# Nanobody variants against a YchJ-like protein

The target is the YchJ-like middle NTF2-like domain-containing protein from Polyangiaceae.

Target sequence: MAPARDCPCCSGLQYARCCAPYHRGEREAPTAEALMRSRFSAYARKESAYVFRTLHPEHEDKKRPEAKVLREIRDATSTLKFMRLDVLDRDGPDEAGVWHVLFHARVFEKGKNRSFIELSEFAHDGVGIRYRSGKQMPAAYVTDPAGLTIAAFRAMDP

Starting nanobody, numbered sequentially: QVQLQESGGGLVQPGGSLRLSCAASGFNFSKSGMSWVRQAPGEGREWVSSIGPSGNSKYYADSVKGRFTIARDNVKNTLYLLMDSLKSDDTAVYYCARFRIFNIMASWGQGTQVTVSS

Modelled complex:
Amino acid sequence: MAPARDCPCCSGLQYARCCAPYHRGEREAPTAEALMRSRFSAYARKESAYVFRTLHPEHEDKKRPEAKVLREIRDATSTLKFMRLDVLDRDGPDEAGVWHVLFHARVFEKGKNRSFIELSEFAHDGVGIRYRSGKQMPAAYVTDPAGLTIAAFRAMDP
Amino acid sequence: QVQLQESGGGLVQPGGSLRLSCAASGFNFSKSGMSWVRQAPGEGREWVSSIGPSGNSKYYADSVKGRFTIARDNVKNTLYLLMDSLKSDDTAVYYCARFRIFNIMASWGQGTQVTVSS
């Protein structure tokens, strides 16, 4: 677990010099990885408005009432402890302007391991890089996540 | 609107079998991984099984391996759980769920009760 001043995104930087400017709306995340890290730290710090604001317009939650989505985010994360984030692989942008980030999130809920691997998809919405979709798999089904690649993850039919 | 409706629960004797169904609508079911989770009285929710969008990859919690089978029908937008060799520890409300960002269970139904009486 990082010290209280360290950014929850596990970048090794202090929060104030890492994700805080993104959460406060002072800057846009400059890369898909930076956006993904900023969203992880937003969940850990209960910055639900930032989580919603950084969704791509094509994300299904952007097609729903904002207040309802924000309530669901708060409820779903209220019992979770966000312990660690490891970026495993990334690619892009492809010819359609899409980035991917594969990461391992170590998350617990009341002593139960809820950790997962996600392949996240990002694209620019005209204002900044946004989270478009993700495919998740419980981390328990990956024997050694540290070496997992995007290609290997896709072969697992997530 | 995402809608998930579980059915097929009931009262069964130990060693018995049940088949649960989950009718899904309001999202692209065939492109979504799906899961079953359960909640016993006074307990947190426990993951049971997951299946990939194509149905080719299936995963089970250790407590149910060899006894439960997950399946999906992407034409009917329906998720299934075949439960065999049921034990009292399997008594719970069973929910179908779709994984979402940072959430294991972003959308889920009202659940269906399974009771295994000794």

All structures and outcomes here come from prediction, and none has been confirmed by experiment.

## Design 1

Mutating the binder's Pro53 to Tyr in CDR2 and Phe102 to Ile in CDR3 leaves computed binding about level. In a shifted pose, Tyr53 keeps target Asp157 but loses Pro158. Ile102 keeps target Phe116 and trades Phe40, Tyr43 and Phe82 for Leu80. New packing between binder Ile101 and target Pro138 may compensate. The start remains the running best.

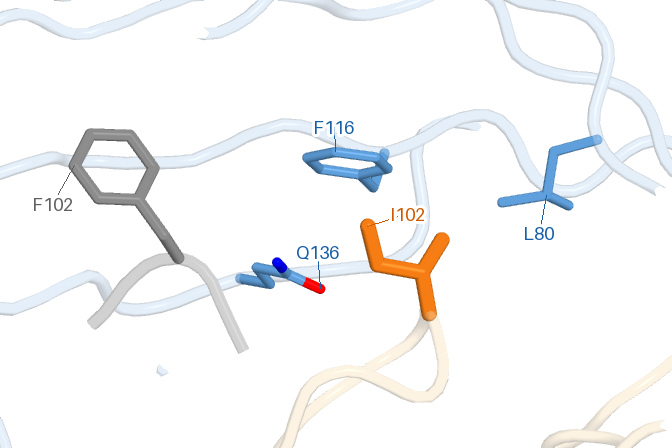
Phe102 (gray) to Ile (orange) near target Leu80, Phe116 and Gln136 (blue), with the old binder overlaid on the new pose. Throughout, dashed lines are the polar contacts of just the one model drawn; the text follows the consensus of the predictions, so the two can differ.

## Design 2

Phe99 to Met and Arg100 to Met bring a large predicted gain. Arg100 forms a salt bridge with target Asp61 but sits near the like-charged Arg64. As the pose shifts, neutral Met100 settles against target Ile73, while Met99 gives up most of the old ring's packing. Relief of repulsion may contribute, though neither mutation is tested alone. Both carry forward.

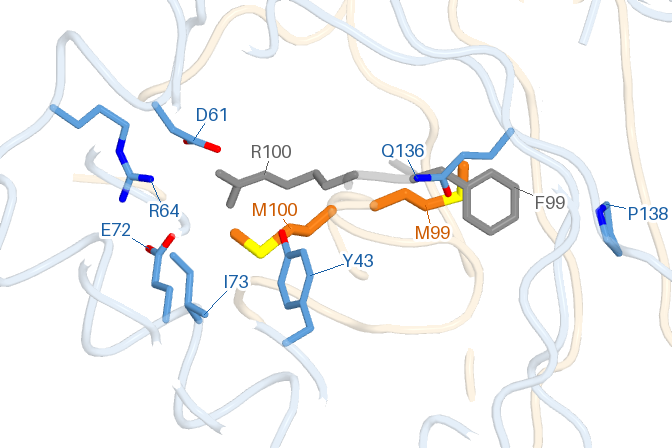
Arg100 to Met and Phe99 to Met, with target Asp61, Arg64, Ile73 and Gln136.

## Design 3

Computed binding goes up with Ser32 to Phe, Ile104 to Leu and Met105 to Pro. In CDR1, Phe32 reaches target Glu60, where serine has no steady partner. Leu104 retains target Leu80 but loses Ala76 and Phe82, and position 105 stays peripheral. The added aromatic surface is one plausible cause, and all three mutations are kept.

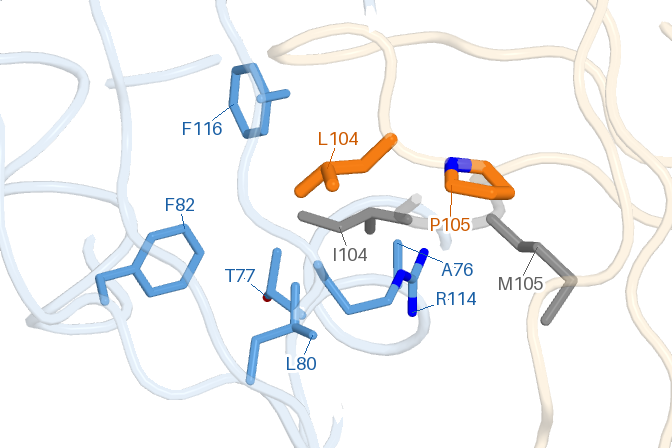
Ile104 to Leu and Met105 to Pro, near target Ala76, Leu80, Phe82 and Arg114.

## Design 4

With Asn28 to Ser and Ile101 to Ser, the design outperforms the running best in silico and replaces it. Ser28 adds a side-chain hydrogen bond to target Glu60. Where Ile101 simply rests against target Tyr43, Ser101 hydrogen-bonds to Arg39 and Tyr43 and lies against Tyr131. Both hydroxyls find polar partners, so either could be helping.

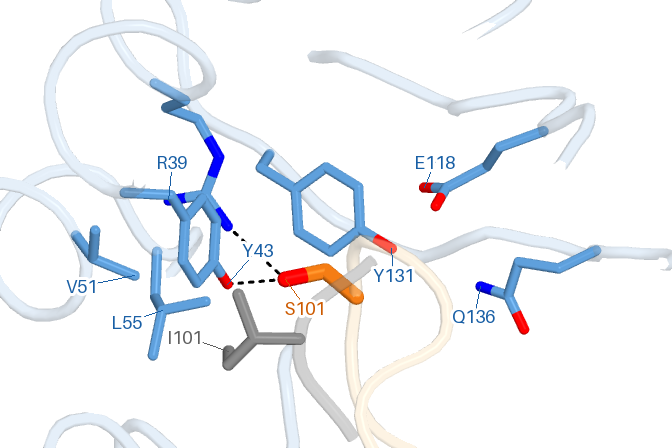
Ile101 to Ser among target Arg39, Tyr43 and Tyr131.

## Design 5

Met100 to Leu with Phe102 to Trp gives a predicted loss. Leu100 still meets target Ile73. Phe102 by now sits among target Phe40, Tyr43, Phe103 and Phe116, with a backbone hydrogen bond to Glu118. Tryptophan loses the Phe103 and Glu118 contacts, suggesting that its larger ring fits this aromatic pocket less well.

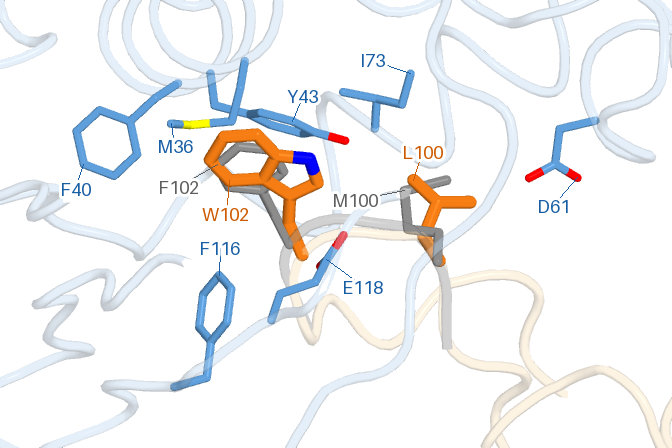
Phe102 to Trp and Met100 to Leu, with target Phe40, Tyr43, Ile73 and Phe116.

## Design 6

Asn56 to Ser and Ser101 to Gly make little predicted difference, and neither is kept. Gly101 gives up the hydrogen bonds to target Arg39 and Tyr43, while Ser56 adds one to the backbone of target Asp157. The effects may cancel, or both may be small.

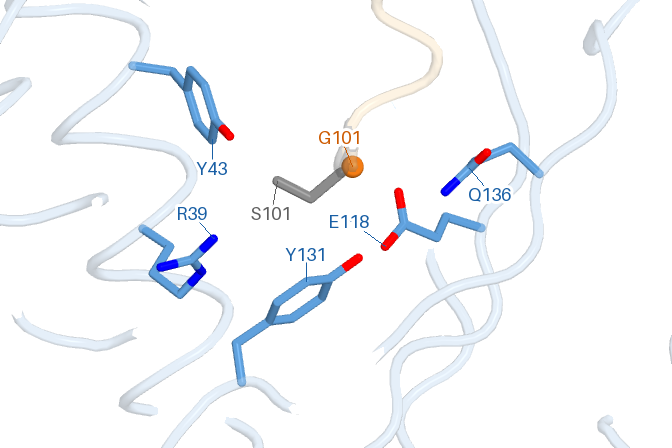
Ser101 to Gly beside target Arg39, Tyr43 and Tyr131.

## Design 7

After Phe27 to Asn and Tyr59 to Leu, the nanobody is far less likely to bind, by the model. Tyr59 spans target Met137, Pro138 and Tyr141, whereas leucine reaches only Pro138. The pose shifts, and binder Ser28 loses its hydrogen bonds to target Glu60. Phe27 hardly meets the target, but may support the shape of CDR1.

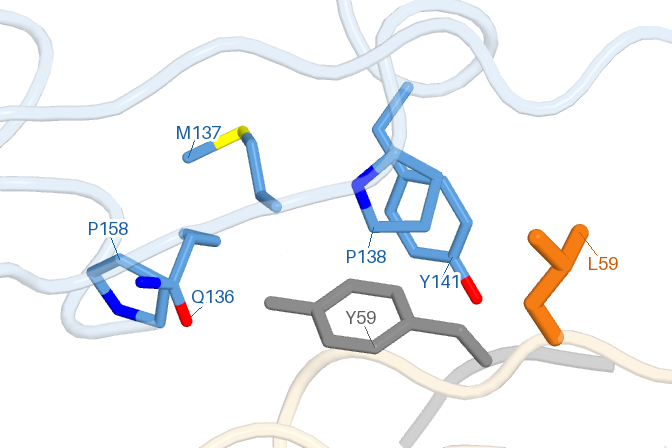
Tyr59 to Leu, with target Met137, Pro138 and Tyr141.

## Design 8

Arg98 to Ser and Phe102 to Trp send computed binding sharply down. Ser98 loses arginine's salt bridge to target Asp61, and Trp102 lies outside the aromatic pocket, against target Asp61 and Ile73. The nanobody adopts a different pose, so the loss is hard to assign to any one contact.

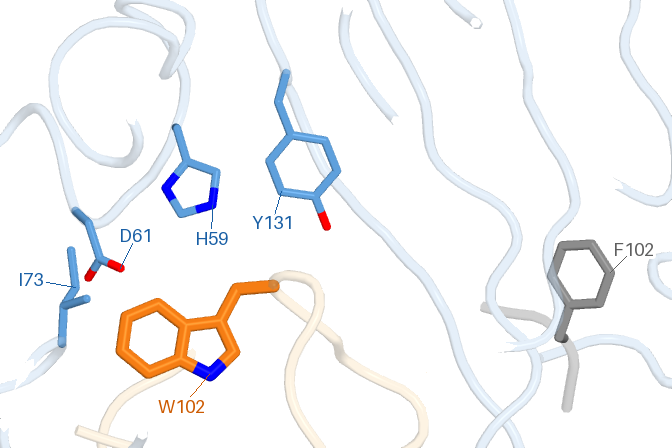
Phe102 to Trp near target Asp61 and Ile73, with the old binder overlaid on the new pose.

## Design 9

Ser101 to Gly and Leu104 to Ile roughly match the running best in silico, so it stands. Ile104 touches target Tyr43, Ala76 and Thr77, just as leucine now does. Glycine again sheds the serine's hydrogen bonds, perhaps offset by a new salt bridge from binder Glu46 to target Lys112.

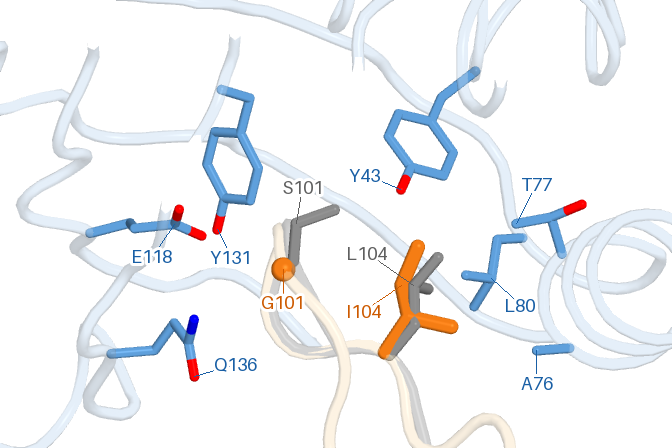
Leu104 to Ile and Ser101 to Gly, with target Tyr43, Ala76, Thr77 and Tyr131.

## Design 10

A predicted loss follows Ser54 to Lys and Ser101 to Phe. Lys54 replaces a hydrogen bond to target Asp157 with a salt bridge. Phe101 extends to target Val51, Leu55 and His59 but cannot hydrogen-bond to Arg39 or Tyr43. The extra contact may come at the cost of crowding a partly polar site.

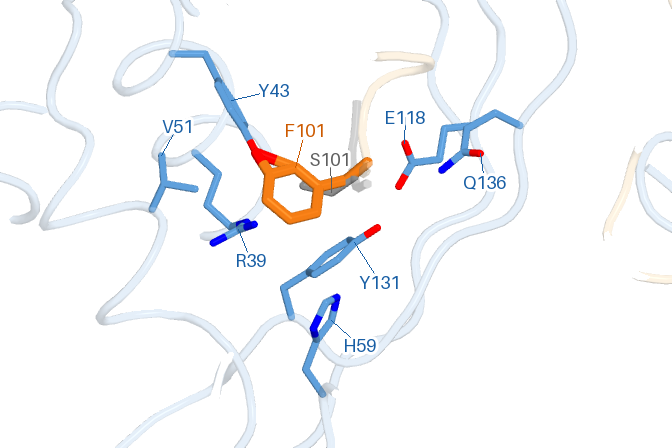
Ser101 to Phe among target Arg39, Tyr43, Val51 and His59.

## Design 11

The design carrying Asn103 to Arg and Pro105 to Phe underperforms in silico. Arg103 keeps target Phe116 but exchanges Gln136 for Pro138, and binder Trp47 loses target Arg114. Phe105, like proline, only grazes target Ala76, so its ring seems to offer little in return.

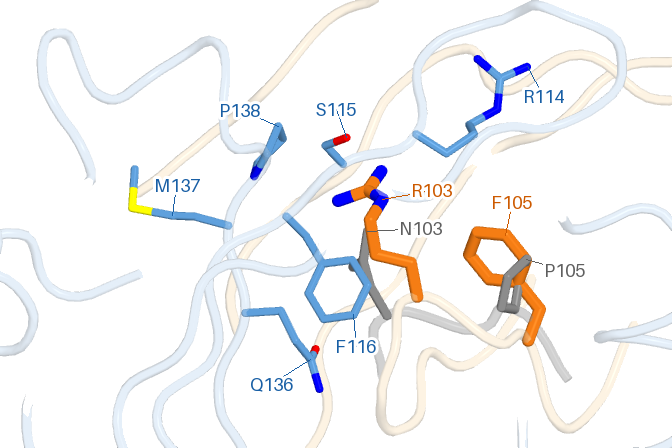
Asn103 to Arg and Pro105 to Phe, with target Arg114, Phe116, Gln136 and Pro138.

## Design 12

Asn56 to Lys and Ala106 to Tyr produce a large predicted loss. Lys56 forms a salt bridge with target Asp157 in place of a hydrogen bond, and Tyr106 leans on target Glu72 and Ile73, along a helix that alanine only skims. These contacts look favorable and do not explain the result.

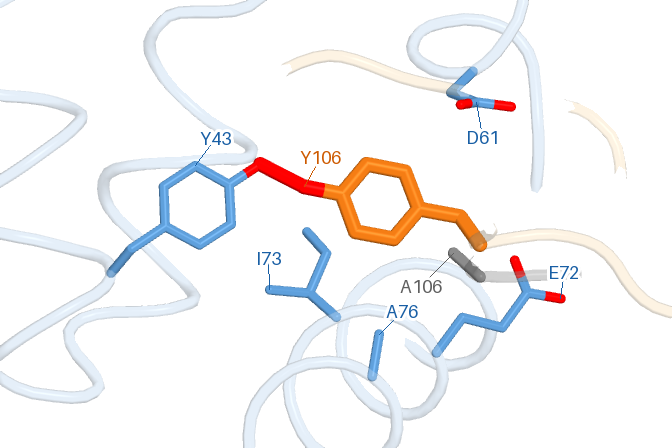
Ala106 to Tyr beside target Glu72, Ile73 and Ala76.

## Design 13

Leu104 to Ile and Pro105 to Met make the nanobody more likely to bind, by the model, and both carry forward. Their own contacts change little. Elsewhere, binder Glu46 pairs with target Lys112, binder Met100 makes a backbone hydrogen bond to target Gln136, and binder Trp108 replaces Ser107 in bonding to target Glu72. Since Ile104 comes without a gain in design 9, removing proline may be what lets CDR3 settle, though no design isolates it.

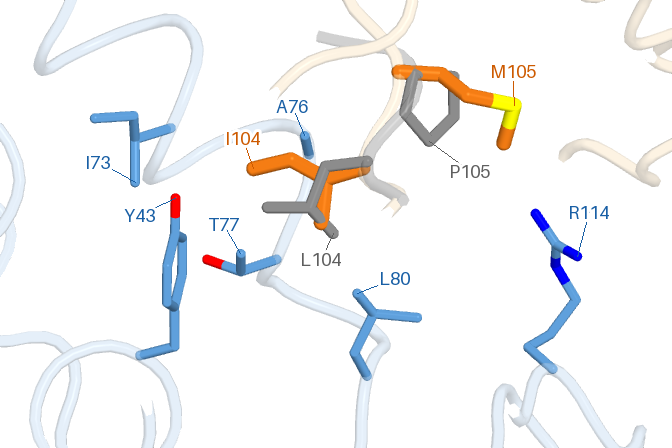
Leu104 to Ile and Pro105 to Met, with target Tyr43, Ala76, Thr77 and Arg114.

## Design 14

Computed binding goes down steeply with Gly52 to Tyr, Ser101 to Leu and Ile104 to Val. Tyr52 gains target Gln136 and Met137, but binder Ser54 and Ser57 lose hydrogen bonds to the target's C-terminal end, as though the ring displaces CDR2. Leu101 lacks serine's hydrogen bonds, and the shorter Val104 retains only target Ala76.

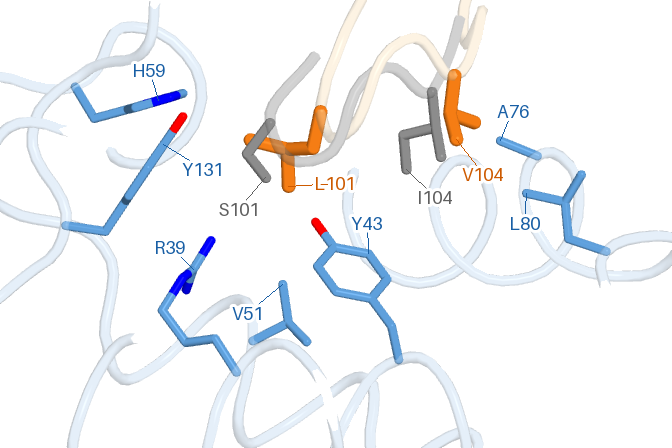
Ser101 to Leu and Ile104 to Val, with target Arg39, Tyr43, Ala76 and Tyr131.

## Design 15

Together, Ser28 to Thr, Ser101 to Gly and Met105 to Ile underperform in silico. Thr28 preserves the hydrogen bonds to target Glu60, while Gly101 loses those to Arg39 and Tyr43. Ile105 stays marginal, and the framework's salt bridge to target Lys112 and hydrogen bond to Glu72 disappear. Glycine is tolerated in designs 6 and 9, so it may not be the sole cause.

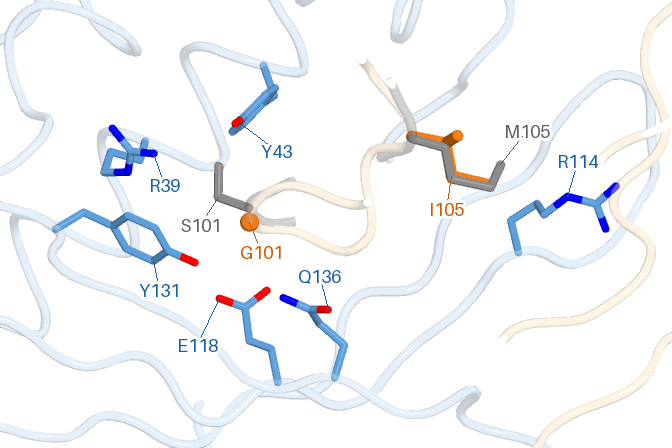
Ser101 to Gly and Met105 to Ile, with target Arg39, Tyr43 and Arg114.

## Design 16

For Phe27 to Ser, Ser57 to Tyr and Tyr59 to Met, the predicted loss is large. Met59 keeps only target Pro138, although Tyr57 picks up Met137 and Tyr141. Ser27 has no steady partner, and binder Ser28 again lets go of target Glu60. As in design 7, the rings at 27 and 59 vanish together, so either could be responsible.

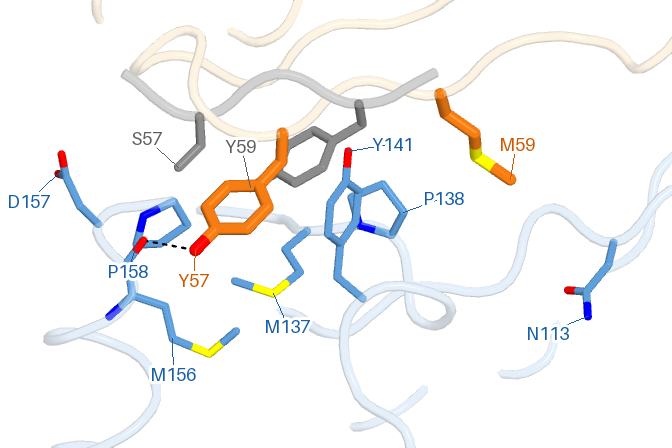
Ser57 to Tyr and Tyr59 to Met, with target Met137, Pro138, Tyr141 and Met156.

## Design 17

Ser101 to Tyr, Phe102 to Asn and Ile104 to Val lower computed binding. Tyr101 and Asn102 each keep only target Tyr43, forfeiting the serine's hydrogen bonds and most of the aromatic pocket. Val104 again reaches only target Ala76. Any of these losses could contribute.

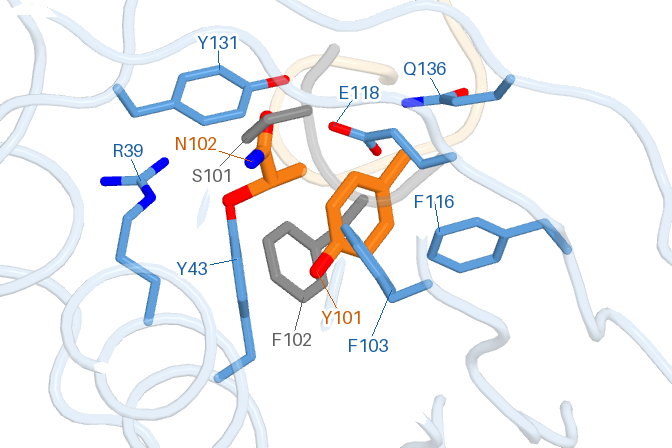
Ser101 to Tyr and Phe102 to Asn near target Arg39, Tyr43 and Phe116, with the old binder overlaid on the new pose.

## What the predictions favor

Design 13 is the overall best, far outperforming the start in silico, and its interface is modelled with confidence.

Final sequence: QVQLQESGGGLVQPGGSLRLSCAASGFSFSKFGMSWVRQAPGEGREWVSSIGPSGNSKYYADSVKGRFTIARDNVKNTLYLLMDSLKSDDTAVYYCARMMSFNIMASWGQGTQVTVSS

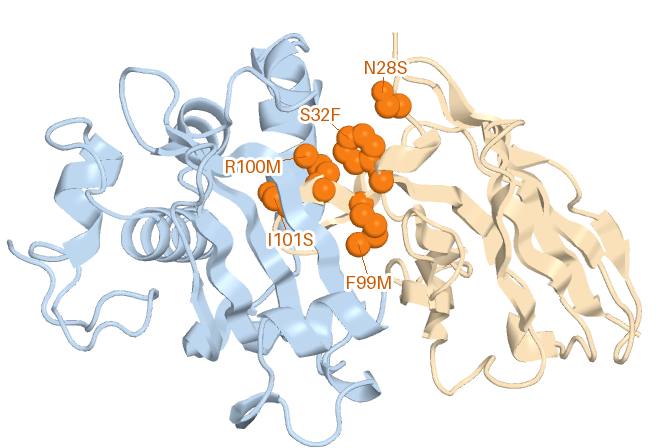
The final complex, with the target pale blue, the binder pale orange and side chains that differ from the start as orange spheres.

The predictions favor a CDR3 that combines hydrophobic packing with small polar contacts. Binder Phe102 sits among target Phe40, Tyr43, Phe103 and Phe116, Ser101 hydrogen-bonds to target Arg39 and Tyr43, and isoleucine or leucine at 104 covers target Ala76 and Thr77. Binder Arg98 pairs with target Asp61, while methionines at 99 and 100 jointly give the largest predicted gain.

Around this core, the favored binder offers small polar side chains at 54, 56 and 57 to target Asp157 and its neighbors. Its Tyr59 covers target Met137, Pro138 and Tyr141, and its Ser28 and Phe32 meet target Glu60, with Phe27 retained alongside.

The model disfavors designs with bulky residues at binder positions 52, 101 or 106, tryptophan or asparagine at 102, valine at 104, or both rings removed at 27 and 59. All of these occur in combined mutations, so each warning is an inference.